An aspartate in a loop just past the end of a helix marks this site on the 3-deoxy-D-manno-octulosonate 8-phosphate phosphatase KdsC, which also takes in the helix and a nearby strand. The binder is a nanobody. All structures and outcomes here are computed predictions, and real binding may differ.

Target sequence: MQDLIKKAGQVKLLVMDVDGILSNGQIIYDANGIETKAFSVHDGVGVKSLARYGILTAIITGRSSPMVDKRAAEMGVNYVVQGRDDKLVAFNELLASIDPTLNITAADCAYMGDDLPDIKAMQTVGFAATVPNAHAEVINRSDMVTTRAGGTGAVREVCDLILKGHGHYQNFIAHYTLDEAKTQDNLS

Starting nanobody: QVQLVESGGGLVQAGGSLRLSCAASGFTFSLGNMAWYRQAPGKEREWVAAIHGESGATRYADSVKGRFTISRDNAKNTVYLQMNSLKPEDTAVYYCNVLVYVGGPRLESYWGQGTQVTVSA

A model of the two together, with the target as the first chain:
């Protein structure tokens, strides 16, 4: 746990897959062949919390849908790359495009992926996280496996850990509680 | 329609220099985040250098720092890669790339056709 918190404290950019990470990995078609997706509202709060504290977020997904664009906008995701199964290449293209004055390299990234196309990108980042229902080869190469499955708050767990690693978590929680302010959060 | 056209490749002896050009059109050039990549035979395409459209800030892969310089000329809509102190391991097809915002946070990636650089021993 201490090692995970330290790695999380170095994260400047969280990269997320969609299917199996923000969603549960199911592809749902109605009788007319129209696709739908379901997202966890817990993840939305998590992603917004990162933006509040200056931590960037990105989506890289192999599929392409307007539902992902809509959800990314709702959550305030900074970068959205769709239609790219070549995850490592897409990840490196994204990094190269970010303002160099932010000094974001792969070592400053967290990456949440659940399947084989994510492995190479996950092996380059400073913090690789996955979900309990991911492919075994992804789990074996990840720094963290969330308690919650994809689509049920897995991204939220990683967001909370990143806030803890940066020292923002107690301040963030304080906005939602009536607890007394902890004197230990004040520098003395 | 985004178009990228690379030029300036060729054969050069080790220790020599070349300057690559990437002529760009079909997007607001001053806002384009542009990069150079290369691909040697039998290897995966690798990032070389990048220049940020708005800030003009540059980044380089460790393997080329101090030898390569990326720059741009907004009047000519052109990005350059000045390659000095060339080594045989720099032999590759060099590609120009841009990521363009196409709506909100959504990015799309565009590539040129590539230009061959060959560095002889």

Numbering is sequential along each chain, with no antibody scheme. Initially, the binder's CDR2 meets that aspartate, target Asp99, and its neighbor Pro100. CDR3 pairs backbone to backbone with target Val80, and joins CDR1 and the framework in covering the helix. Each design modifies the parent sequence, the best so far.

The first design changes asparagine 97 to aspartate and proline 105 to threonine in CDR3. Binder Asn97 grazes target Glu93, while binder Pro105 rests on target Val80 and shares a backbone hydrogen bond with it. Computed binding goes down sharply, and no reliable pose emerges. Repulsion from Glu93 or a loosened loop could each be responsible.

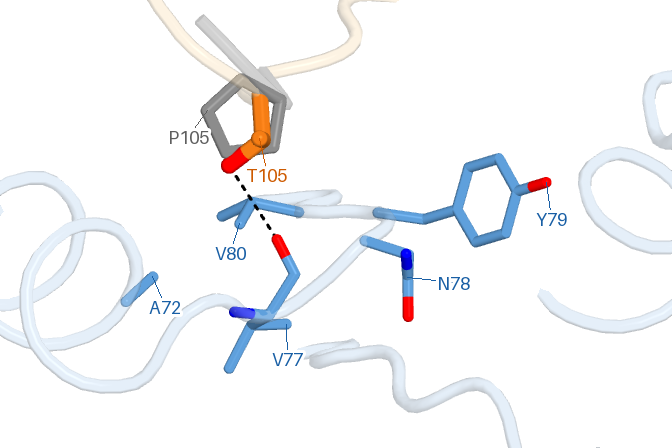
Proline 105 to threonine near target Tyr79 and Val80, with the old side chain gray, the new one orange and target residues blue. The close-ups each come from a single predicted structure, whose polar contacts are dashed; some don't hold up in repeat predictions, and the text doesn't count them.

Next come alanine 57 to asparagine in CDR2 and tyrosine 101 to arginine in CDR3. The alanine lies against target Pro100, and the tyrosine skims target Tyr79. The pair is strongly favored by the calculation and becomes the parent sequence. Binder Asn57 hydrogen bonds to target Asp99 and contacts Pro100 and Thr101, while binder Arg101 bonds to the backbone of target Asn78. Both plausibly supply donors to available oxygens, though their contributions cannot be separated.

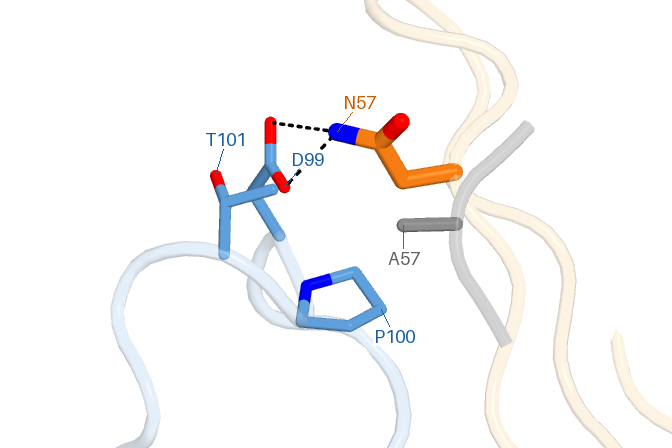
Alanine 57 to asparagine beside target Asp99, Pro100 and Thr101.

Asparagine 97 to tryptophan enlarges a CDR3 residue that only brushes target Glu93. This design scores below the parent sequence. The ring lies on target Glu93 and Ser97, but binder Leu99 shifts from target Glu93 to Leu94, and binder Trp47 leaves target Ala96. The bulk seems to displace its neighbors.

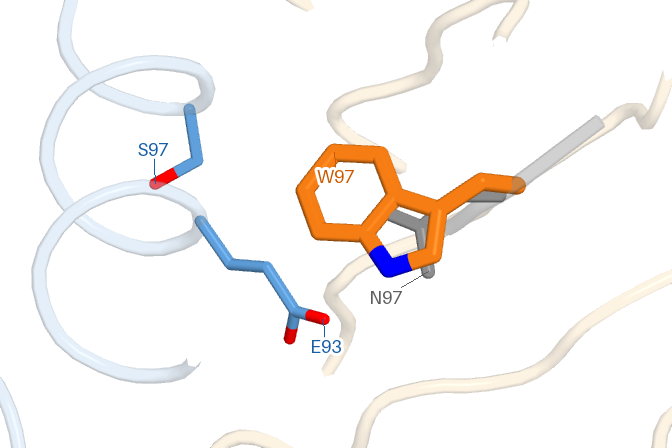
Asparagine 97 to tryptophan with target Glu93 and Ser97.

Leucine 99 to aspartate replaces a CDR3 side chain seated on target Glu93 and Ser97 in the helix. The change is expected to reduce affinity greatly. The nanobody has no dependable placement, probably because a carboxylate removes nonpolar packing and faces the like charge of Glu93.

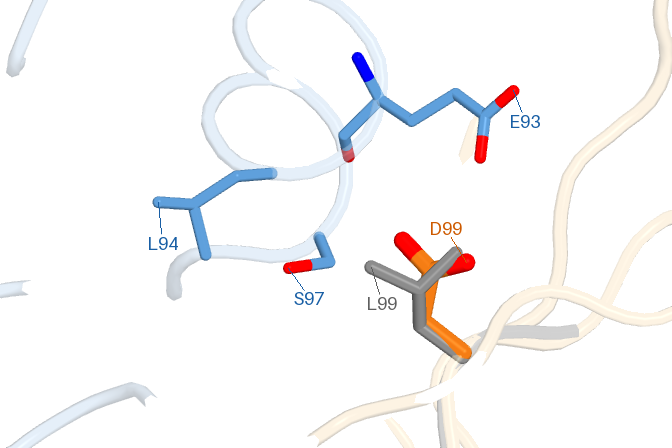
Leucine 99 to aspartate, overlaid on the parent pose, with target Glu93, Leu94 and Ser97.

In CDR2, serine 55 to threonine accompanies asparagine 57 to isoleucine. Both old residues hydrogen bond to target Asp99, and the asparagine also touches target Pro100 and Thr101. Computed binding goes down. The threonine hardly reaches the loop, and the isoleucine keeps only Pro100. Losing the bonds to Asp99 likely outweighs new framework contacts with target Glu93 and Lys120.

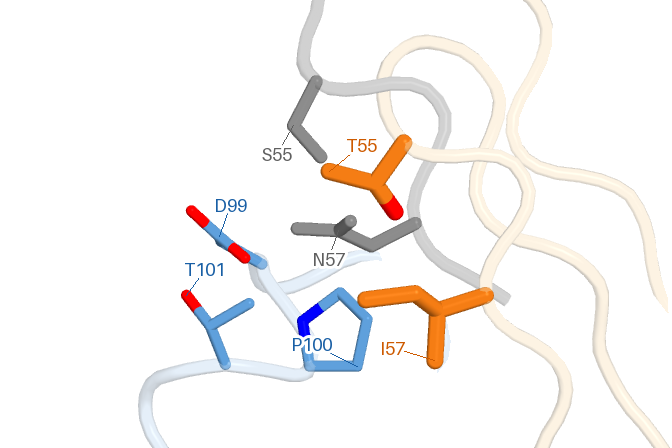
Serine 55 to threonine and asparagine 57 to isoleucine near target Asp99, Pro100 and Thr101.

Alanine 50 to tyrosine alters a CDR2 position now in faint contact with target Ala96. The calculation strongly disfavors it and yields no trustworthy pose. There is probably too little room for a ring against the end of the helix.

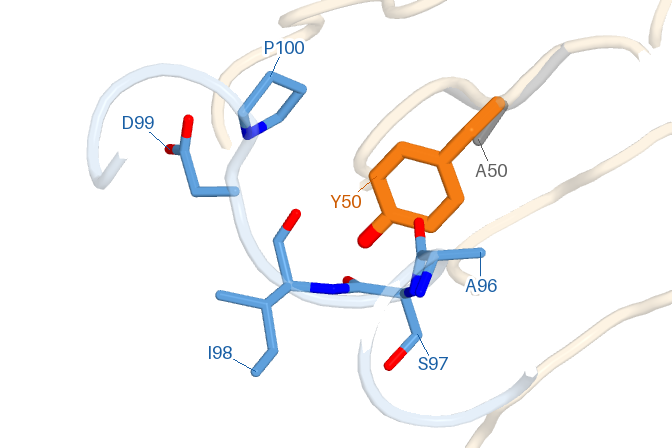
Alanine 50 to tyrosine, overlaid on the parent pose, with target Ala96 through Pro100.

Another design combines threonine 58 to serine in CDR2 with leucine 107 to phenylalanine in CDR3. The threonine grazes target Pro100; the leucine sits on target Tyr79 and pairs with the backbone of Val80. It scores far below the parent sequence, with its placement uncertain. The ring may crowd the strand pairing, although the serine could also contribute.

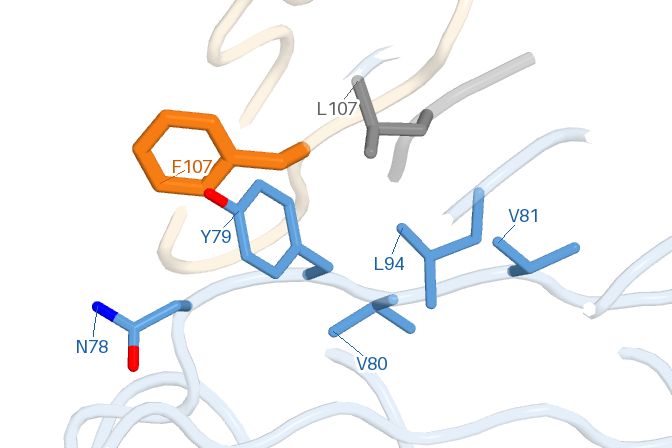
Leucine 107 to phenylalanine among target Tyr79, Val80, Val81 and Leu94.

Serine 55 to lysine puts a positive charge where a CDR2 hydroxyl bonds to target Asp99. Computed binding drops steeply. The lysine forms a salt bridge with Asp99, but binder Asn57 loses its hydrogen bond there, and some CDR3 contacts disappear. A long, flexible side chain appears to be a poor trade for compact donors sharing the carboxylate.

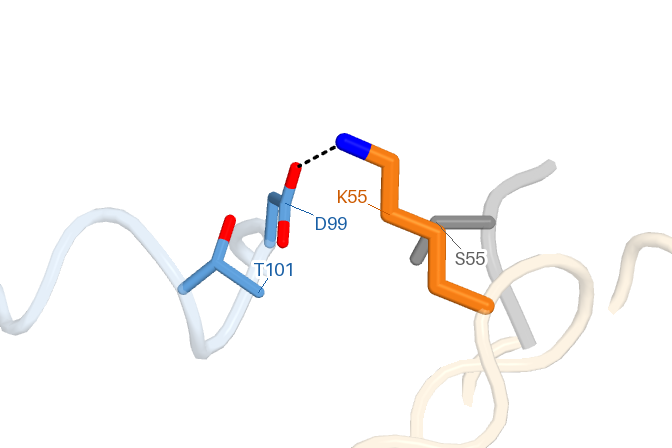
Serine 55 to lysine beside target Asp99 and Thr101.

Proline 105 to leucine changes a CDR3 residue that leans on target Asp69 in the parent sequence. It is expected to reduce affinity. The leucine reaches target Ala72, Ala73 and Val80 and regains the backbone bond to Val80, while binder Arg106 loses packing against target Asp69. Proline's rigidity may matter more than added nonpolar contact.

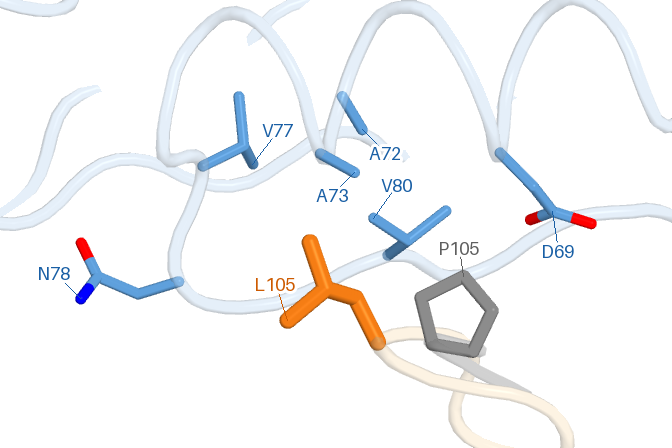
Proline 105 to leucine with target Asp69, Ala72, Ala73 and Val80.

Arginine 106 to threonine and serine 109 to glutamate come together in CDR3. The arginine forms a salt bridge with target Asp69, touches Gln82, and hydrogen bonds to Ser64 and the Ser65 backbone; binder Ser109 bonds to target Glu93. The design is heavily disfavored by the calculation. No clear pose remains, perhaps because the salt bridge is gone, because the glutamate repels Glu93, or both.

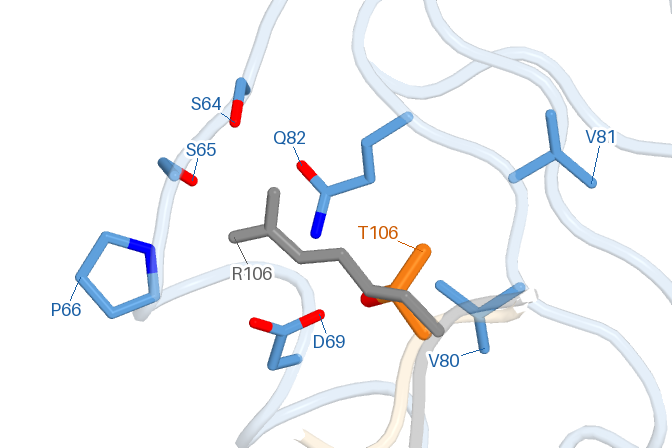
Arginine 106 to threonine, overlaid on the parent pose, with target Ser64, Ser65, Asp69 and Gln82.

Threonine 58 to arginine is paired with leucine 99 to glycine. The threonine lies at the fringe of target Pro100, and the leucine covers target Glu93 and Ser97. The result scores below the parent sequence. The nanobody docks differently, with the arginine lacking a steady partner and the glycine just reaching target Asn140. Removing the leucine may unseat CDR3 from the helix, but neither change is isolated.

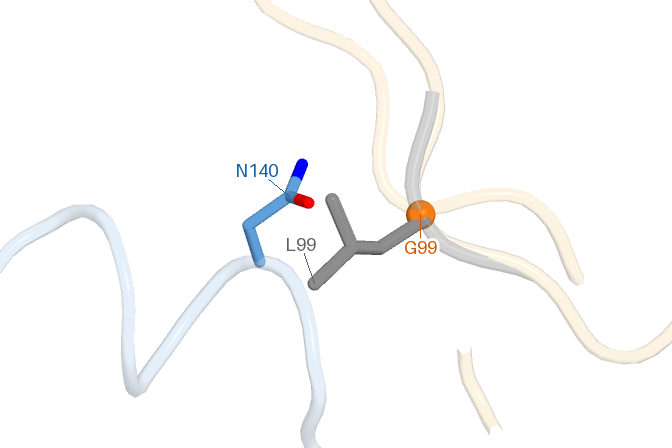
Leucine 99 to glycine near target Asn140, with the parent binder overlaid on the variant's pose.

The next changes are arginine 59 to tyrosine in CDR2 and proline 105 to isoleucine in CDR3, where the old residues touch target Pro100 and Asp69 respectively. A large loss of affinity is expected, and the complex has no settled arrangement. Losing proline's constraint would fit the earlier changes at 105, though the tyrosine may share the blame.

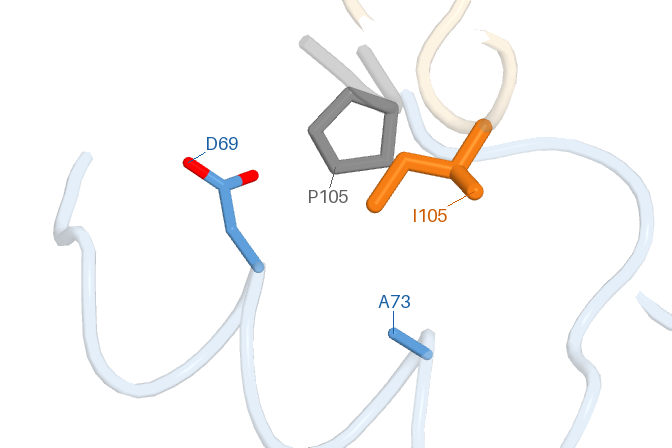
Proline 105 to isoleucine, overlaid on the parent pose, with target Asp69 and Ala73.

Arginine 106 to tyrosine, made alone, replaces the binder's link to target Ser64, Ser65, Asp69 and Gln82. Computed binding falls a long way, leaving no credible pose. Together with the threonine design, this suggests that the position needs positive charge and reach, for which bulk is no substitute.

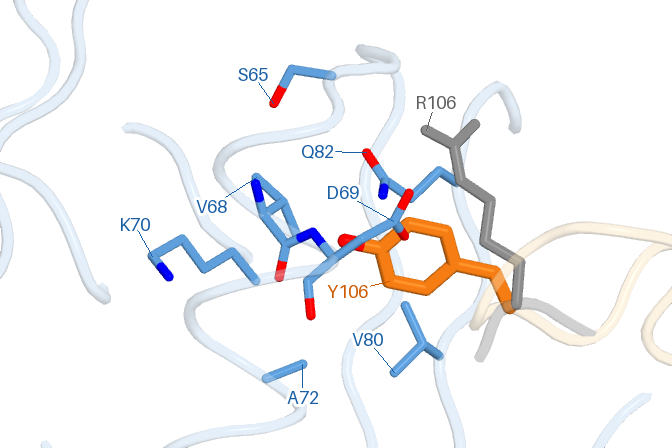
Arginine 106 to tyrosine, overlaid on the parent pose, with target Ser65, Asp69 and Gln82.

Arginine 59 to isoleucine and arginine 101 to leucine replace the binder's contact with target Pro100 and its bond to the backbone of target Asn78. The calculation ranks this far below the parent sequence and cannot place it reliably. Lost hydrogen bonding or reduced positive charge near an acidic site might explain it, but either change could dominate.

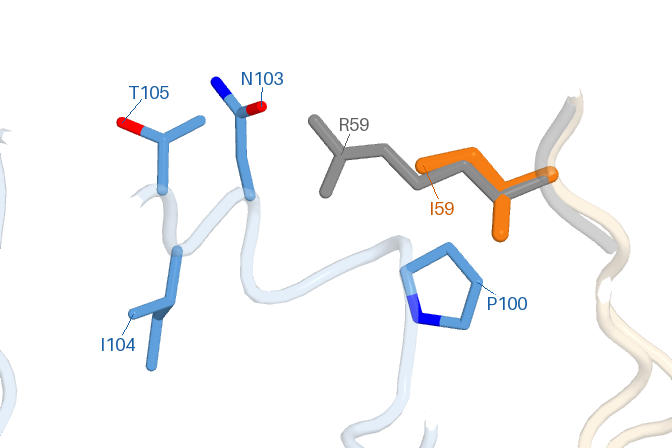
Arginine 59 to isoleucine, overlaid on the parent pose, with target Pro100 and Ile104.

Leucine 107 to isoleucine reshapes the CDR3 residue that meets target Tyr79 and the Val80 backbone. Computed binding is essentially unchanged, so leucine stays. The isoleucine keeps those contacts and adds target Val81, while contacts elsewhere are both gained and lost. Either aliphatic shape seems compatible with strand pairing.

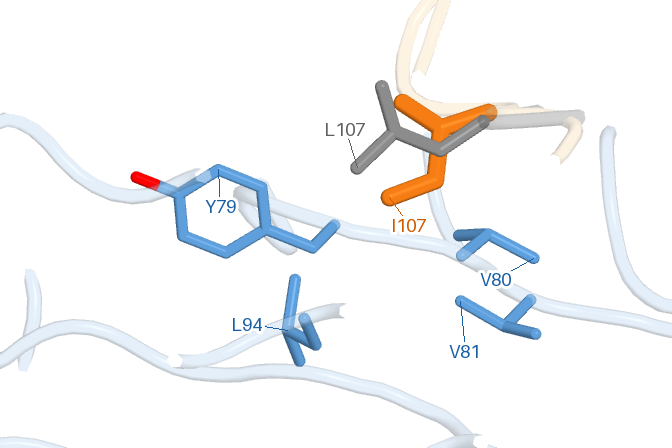
Leucine 107 to isoleucine among target Tyr79, Val80, Val81 and Leu94.

Leucine 99 to valine shortens the CDR3 side chain lying over target Glu93 and Ser97. The change is expected to enhance affinity and is carried forward. The valine keeps only Ser97. Binder Pro105 and Arg106 now rest on target Val80, and the proline regains its backbone bond there, though the arginine releases target Ser64 and Ser65. Unlike aspartate or glycine, valine may preserve nonpolar packing on the helix while letting CDR3 settle against the strand.

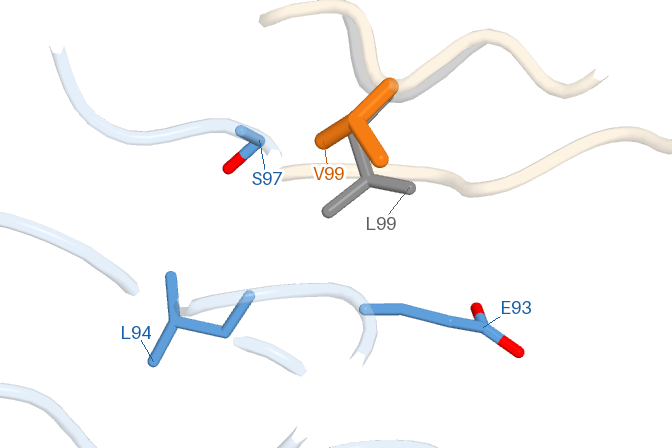
Leucine 99 to valine beside target Glu93, Leu94 and Ser97.

The best design overall carries alanine 57 to asparagine, leucine 99 to valine and tyrosine 101 to arginine. It scores far above the start, and its interface is predicted with confidence.

Final nanobody: QVQLVESGGGLVQAGGSLRLSCAASGFTFSLGNMAWYRQAPGKEREWVAAIHGESGNTRYADSVKGRFTISRDNAKNTVYLQMNSLKPEDTAVYYCNVVVRVGGPRLESYWGQGTQVTVSA

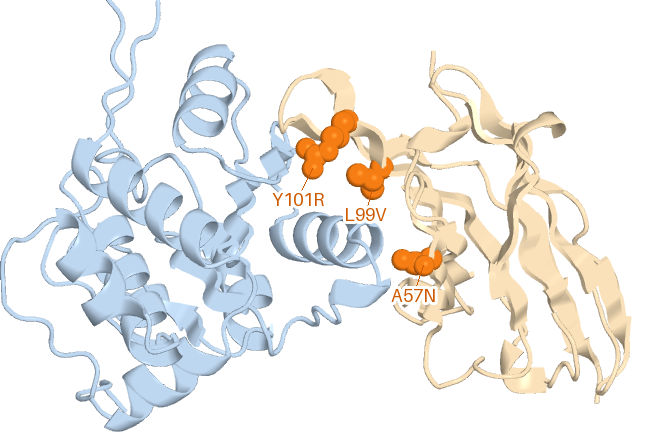
The whole final complex, with the target pale blue, the binder pale orange and side chains that differ from the start as orange spheres.

Against this target, the predictions favor compact hydrogen bond donors at binder positions 55 and 57, around target Asp99. Along the strand, they favor proline at binder 105 and leucine or isoleucine at 107, both pairing with target Val80, and arginine at binder 106 for target Asp69. Binder Arg59 and Arg101 also appear worth keeping, although they, like Asn57, are tested only in paired changes.

On the helix, the calculation prefers a modest nonpolar side chain, valine, at binder 99, with binder Asn33, Trp47, Ser109 and Trp111 completing the contact. It argues against acidic residues facing target Glu93, large rings at binder 50 and 97, and lysine at binder 55. A new contact, even a salt bridge, can lower computed binding when it displaces those already in place.